Replacements at the interface of an antibody Fv with glutaredoxin

The target was glutaredoxin: MKAIIYSNGNQECERAAALMDAVHMDDTIVYILNKDFTEEQFRDEFGEDASYPMIALGMQHRGTLKETLHFMNTKGMLV

The starting Fv was: VH: EVQLVQSGAEVKKPGSSVKVSCKASGYTFTNATISWVRQAPGQGLEWMGVINALNGDTNYAQKFQGRVTITADESTSTAYMELSSLRSEDTAVYYCARSKLPRRFDLDYWGQGTLVTVSS VL: NFMLTQPHSVSESPGKTVTISCTRSSGKIEDGFVQWYQQRPGSAPTTVIYEGDKRPSGVPDRFSGSIDSSSNSASLTISGLKTEDEADYYCQSVDSSTQSVVFGGGTKLTVL

Folding the sequences together gives this model.
Amino acid sequence: MKAIIYSNGNQECERAAALMDAVHMDDTIVYILNKDFTEEQFRDEFGEDASYPMIALGMQHRGTLKETLHFMNTKGMLV
Amino acid sequence: EVQLVQSGAEVKKPGSSVKVSCKASGYTFTNATISWVRQAPGQGLEWMGVINALNGDTNYAQKFQGRVTITADESTSTAYMELSSLRSEDTAVYYCARSKLPRRFDLDYWGQGTLVTVSS
Amino acid sequence: NFMLTQPHSVSESPGKTVTISCTRSSGKIEDGFVQWYQQRPGSAPTTVIYEGDKRPSGVPDRFSGSIDSSSNSASLTISGLKTEDEADYYCQSVDSSTQSVVFGGGTKLTVL
């Protein structure tokens, strides 16, 4: 399963990257706001109320760090 | 209103190069990626590569590495694909196509296609 | 890169349902987003399904997509077939190891 993190560099984004490293998601790609994508791209894709980080796990999930932790827990990916 | 308008058909000799343009309108050019996809007569779709219009990063299919160069000019909202050392097998319709986010690769809008014919 | 295998052709009568398969040769189908494109003769492809099962605005709800992990495949299902559905259909995914787009070989749908 591949992970993509859309990050604005805030503390939650750093925690998302640390989570992926801790669960050995070695293929994780981090895209950085205003370096790899724009705020307009982010809002057009995820909605005006979307927050950072936005995390995609293959085709199976996309969401915030909290939503992603919940998903991973229900799938037994956290241990 | 998103549109991708490509340059016109070209006839080329083997060993030459072709450069196809793709002018984007209806959105902010740096808010998307542009892929190039070709289709030989009677054949399927073949991805050639992509450019991130925001930062200029490119990625090319291994088959075309060394022969393809994809560029973007923000000031004209235009992407370009240049293919060198043309062979008869390169005869195809060449499409540009947009994806809204890096690496997502859902190609939501396509240009009209550019026929490139390579013949001696 | 992995390959995406589609049947070369499928056919069905107007009003019926057809399913077009797209099988991934190595790695898991759910590791990348799957898109489906419709291409009519002489035209550019258009998206009918993105992210496995989502429809762009303007695509009729008789088009649906699905993923089957056990067969390592994606499927495009078209119900209530119309003659205008006669086209070539391509599935597409991403090979994360090479960061490249992979298309299936295409399926010619004939509506008899």

The site comprised a loop (N34 to T38), an acidic helical face (E40, Q41, D44, E45), a stretch from G58 to R62, and a patch including K2, Y6 and Y31. Binder residues are marked HC (heavy chain) or LC (light chain), unmarked residues belong to the target, and numbering is sequential along each chain. All structures and changes in binding were computed, not measured.

1. Swapping in HC D57K and HC L101H gave a stronger predicted binder, which became the running best. In CDR-H2, HC D57 had held a negative charge near target D36, whereas lysine formed a salt bridge with it. In CDR-H3, histidine gave up leucine's packing against Y6 and F46 but hydrogen-bonded to D44, and nearby HC R103 gained a hydrogen bond to Y6. Both replacements plausibly suited this acidic surface, though neither was tested alone.

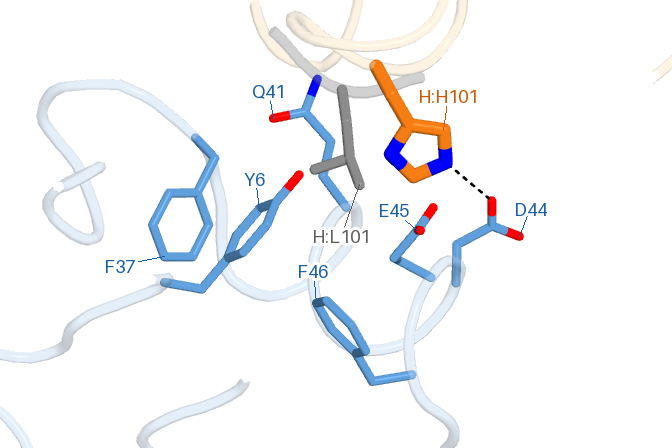
HC L101H is shown near Y6, Q41, D44 and E45, with the old side chain gray, the new one orange and target residues blue. Each close-up shows one of several predicted models, with close polar atoms joined by dashes; some don't hold up in repeat predictions, and the text doesn't count them.

2. The design with HC T33V, HC H101L and LC Q99D, built from the running best, was predicted to be the weaker binder and was dropped. Leucine lay against the aromatic Y6, F37 and F46, but D44 lost both its hydrogen bond to histidine and its salt bridge to HC K100. The other two new residues made no steady contact. Added nonpolar packing apparently did not repay the lost polar bonds.

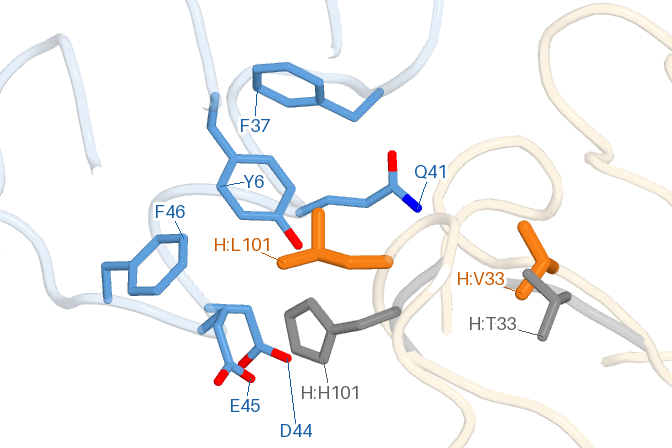
HC H101L and HC T33V are shown with Y6, F37, D44 and F46.

3. Once HC H101L, HC P102M and LC G32N were in place, modelled binding was far looser, and the running best stood. Methionine reached among Y6, F37, F42 and F46, while D36 lost its bonds to HC N52 and HC K57. LC N32 only grazed the target. Removing a rigid proline may have rearranged CDR-H3 at the expense of CDR-H2.

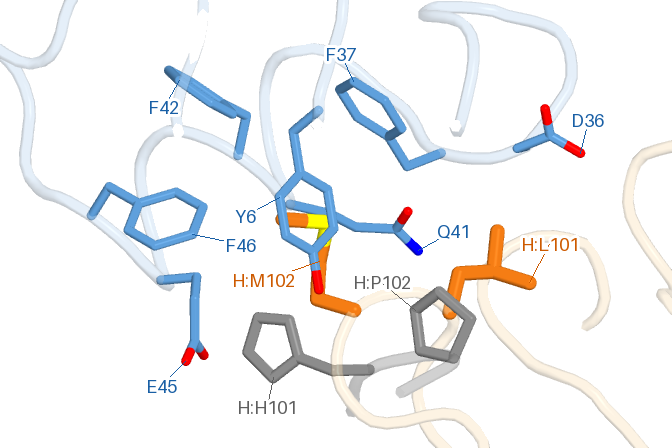
HC P102M and HC H101L are shown with Y6, D36, F37 and F42.

4. Introducing HC T30I, HC N31D and LC K28D strengthened predicted binding, and all three were carried forward. In CDR-H1, the larger, nonpolar isoleucine rested against T38, which threonine had only brushed, a possible source of the gain. HC D31 kept the hydrogen bonds to T38 and Q41 but lost the one to E40. LC D28 made no lasting contact.

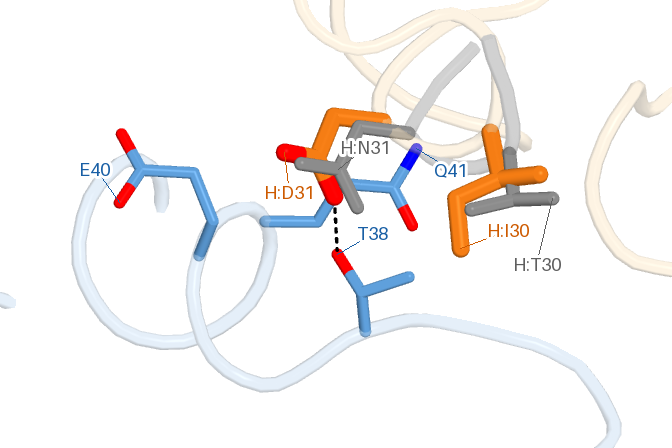
HC N31D and HC T30I are shown with T38, E40 and Q41.

5. A design carrying HC I30T, HC H101I and LC Q99E was computed to bind far more weakly than the running best and was discarded. Packing against T38 faded, and isoleucine, though it met Y6 and F37, could not supply histidine's hydrogen bonds to Q41, D44 and E45. HC R103 also lost its bonds to Y6 and E45. New contact between LC E99 and I29 seemingly offered little compensation.

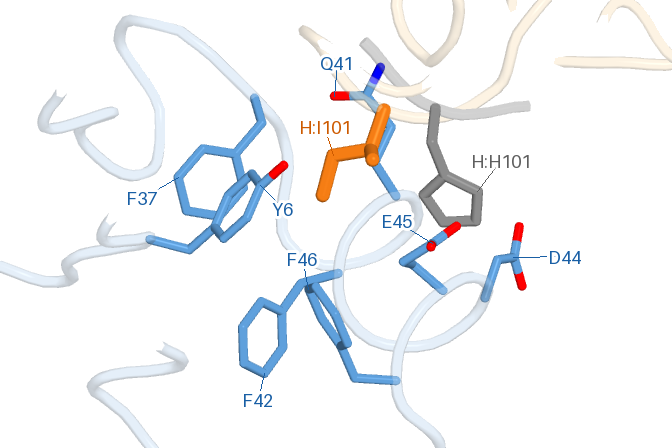
HC H101I is shown with Y6, F37, Q41, D44 and E45.

6. With HC T33V and HC F105P installed, the Fv was expected to bind more loosely, so neither was kept. Neither position touched the target steadily before or after, but HC H101 lost its hydrogen bonds to Q41 and D44. Proline restricts the backbone and may have shifted CDR-H3.

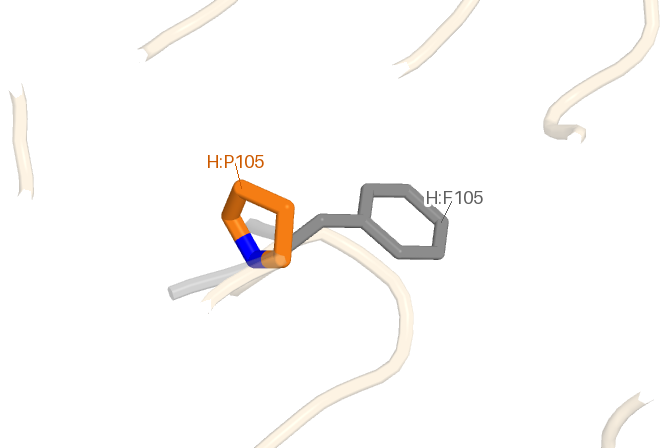
HC F105P is shown, with no target residue close enough to draw.

7. Swapping in HC S99Q, LC S96D and LC Q99D produced a stronger predicted binder and a new running best. CDR-L3 had only skimmed K2; now LC D99 formed a salt bridge with it, and LC D96 a backbone hydrogen bond. HC Q99 made no steady contact, although HC F105 settled against M59 and some CDR-H3 contacts with Q41 disappeared. Charge pairing probably helped, but LC Q99D had formed no such bridge in design 2, so its value seemed to depend on context.

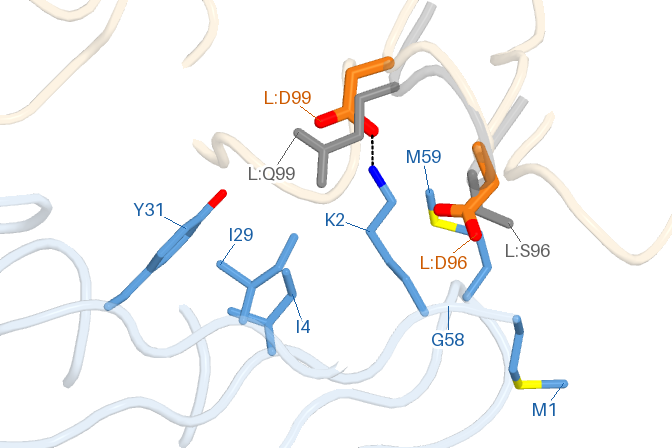
LC S96D and LC Q99D are shown with K2, I4, Y31 and M59.

8. The HC I30V, HC N52R and LC D31T design was a weaker binder than the running best in the prediction and was set aside. The shorter valine scarcely reached T38, and threonine lost the CDR-L1 hydrogen bond to Q60. Arginine kept the bond to the D36 backbone and added one to Y31, apparently too little to offset those losses.

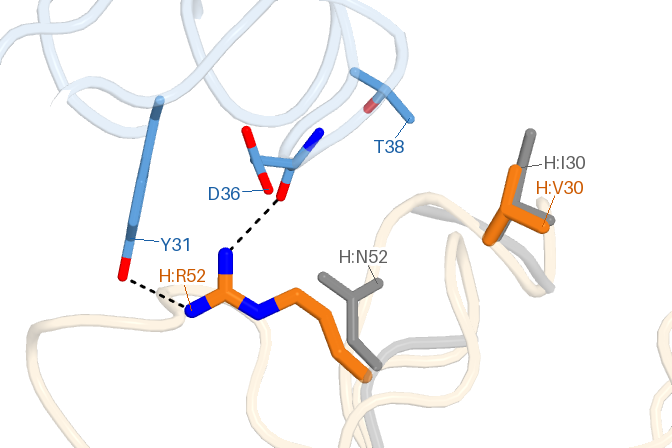
HC N52R and HC I30V are shown with Y31, D36 and T38.

9. Once HC N52K, LC D31E and LC F33Y were made, predicted binding loosened, and the running best remained. Lysine lost the hydrogen bond to the D36 backbone. Glutamate lost the one to Q60 despite keeping the charge, suggesting that side-chain length mattered there. Tyrosine gained hydrogen bonds to R62 and the M59 backbone, but its own effect could not be separated.

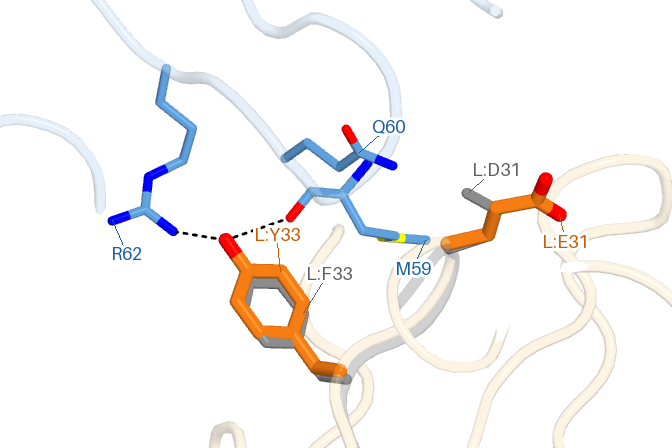
LC F33Y and LC D31E are shown with M59, Q60 and R62.

10. Putting in HC R103Y and HC R104N left a weaker modelled binder, which was not retained. The replacements removed positive charges from beside K2 and R62, but also broke the salt bridge from HC R104 to E45, and both new side chains made only glancing contact. The bridge may have been worth more than the relief from repulsion.

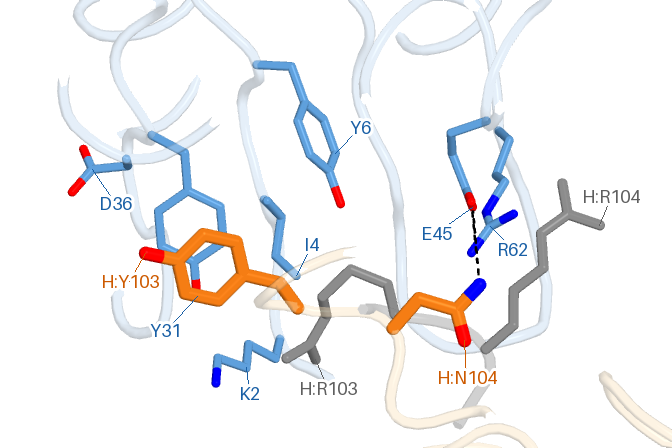
HC R103Y and HC R104N are shown with K2, Y6, E45 and R62.

11. Built from the running best, the HC D31N, HC H101G and LC D53N design was predicted to bind about equally well and did not displace it. Glycine gave up histidine's hydrogen bond to D44, but HC R104 formed a salt bridge there, and HC N31 regained its bond to E40. LC N53 had no steady partner. Histidine thus appeared dispensable when other polar contacts compensated.

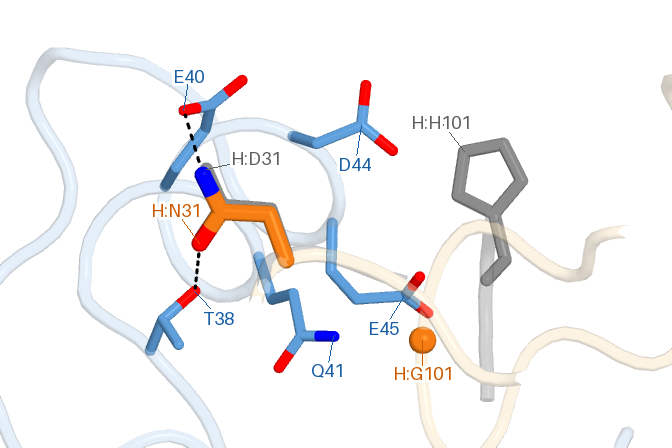
HC D31N and HC H101G are shown with T38, E40, Q41 and D44.

12. With HC R104N and HC F105E in place, computed binding was far looser, and both were rejected. The E45 salt bridge vanished again, and glutamate hardly touched M59, against which phenylalanine had lain. Losing a positive charge and adding a negative one likely suited neither the acidic helix nor the nonpolar methionine.

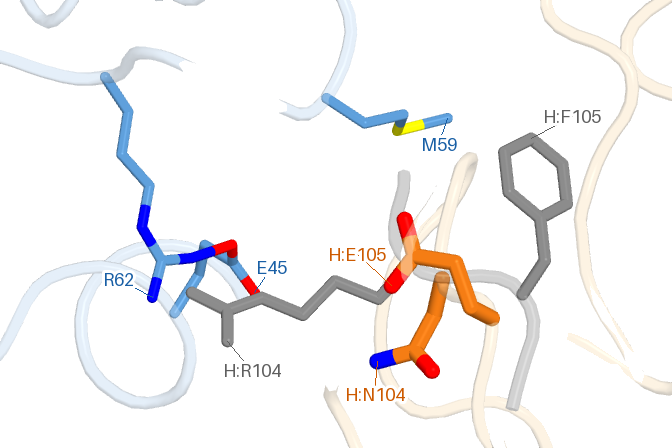
HC R104N and HC F105E are shown with E45, M59 and R62.

13. Swapping in HC H101L and HC P102L made a far weaker predicted binder, leaving the running best unchanged. The leucines contacted E45 and F37, respectively, but histidine's bond to D44 was lost and HC F105 left M59. As in design 3, nonpolar bulk seemed a poor exchange for a polar contact and proline's rigidity.

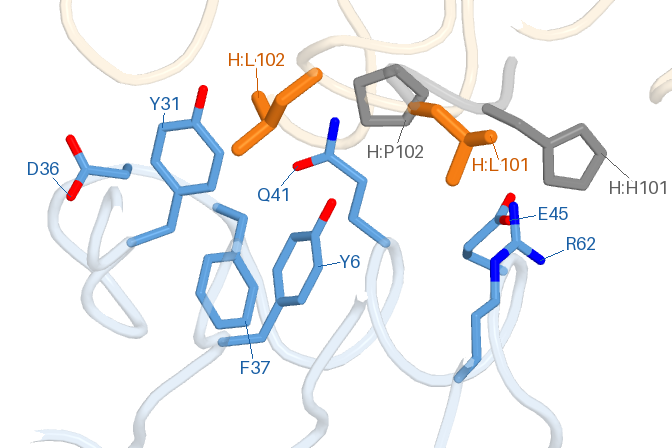
HC P102L and HC H101L are shown with Y6, F37, Q41 and E45.

14. The design combining HC D31H, HC N52R and HC L54H was predicted to be far weaker than the running best and was abandoned. It could not be placed reliably on the target, so no new contacts could explain the result. HC L54 had nestled along N34 to T38, and a polar ring may have fitted there poorly.

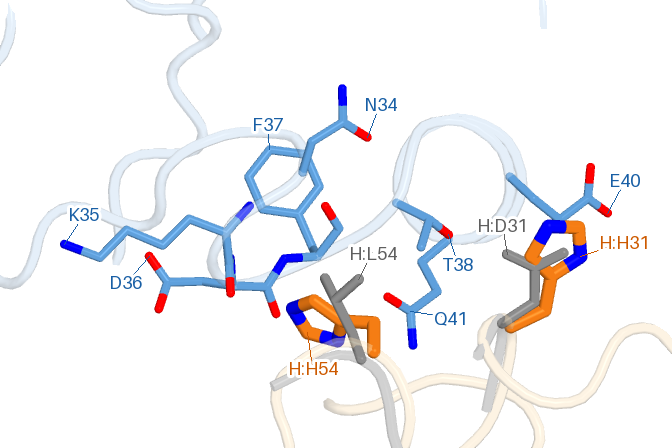
HC L54H and HC D31H are laid onto the earlier design's pose beside N34 to T38, E40 and Q41.

15. Once HC A32G, HC F105P and LC G32N were introduced, the Fv was expected to bind more loosely, and the running best was kept. Proline maintained contact with M59, asparagine gained it, and glycine, like alanine, only brushed Q41. These contacts did not explain the decline, although HC H101 lost its packing against D44, as in design 6.

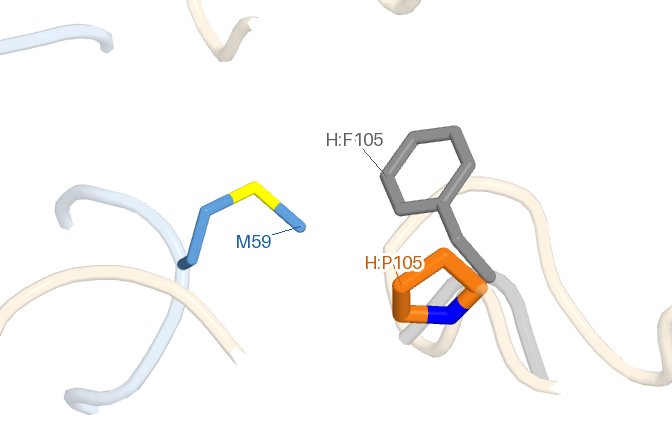
HC F105P is shown with M59.

Design 7 was the best overall, with a confidently modelled interface and far stronger predicted binding than the start. It carried HC T30I, N31D, D57K, S99Q and L101H, with LC K28D, S96D and Q99D.

Its sequence was: VH: EVQLVQSGAEVKKPGSSVKVSCKASGYTFIDATISWVRQAPGQGLEWMGVINALNGKTNYAQKFQGRVTITADESTSTAYMELSSLRSEDTAVYYCARQKHPRRFDLDYWGQGTLVTVSS VL: NFMLTQPHSVSESPGKTVTISCTRSSGDIEDGFVQWYQQRPGSAPTTVIYEGDKRPSGVPDRFSGSIDSSSNSASLTISGLKTEDEADYYCQSVDDSTDSVVFGGGTKLTVL

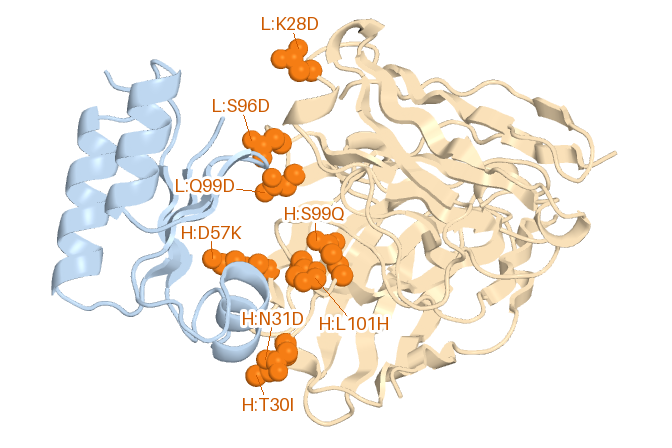
The whole final complex is shown with the target pale blue, the binder pale orange and side chains that differ from the start as orange spheres.

Because replacements came in groups, the preferences at single positions remained inferences. Along the target loop, the predictions favored nonpolar HC I30 and HC L54, hydrogen bonding from HC D31, HC N52 and HC N55, and positive HC K57 opposite D36. At D44 and E45, they favored basic HC K100 and HC R104 with polar HC H101. They also favored aromatic HC F105 and LC F33 against M59, short LC D31 at Q60, and acidic LC D96 and LC D99 near K2. They disfavored designs with leucine or isoleucine at HC 101, long basic side chains at HC 52, or proline removed from HC 102 or added at HC 105.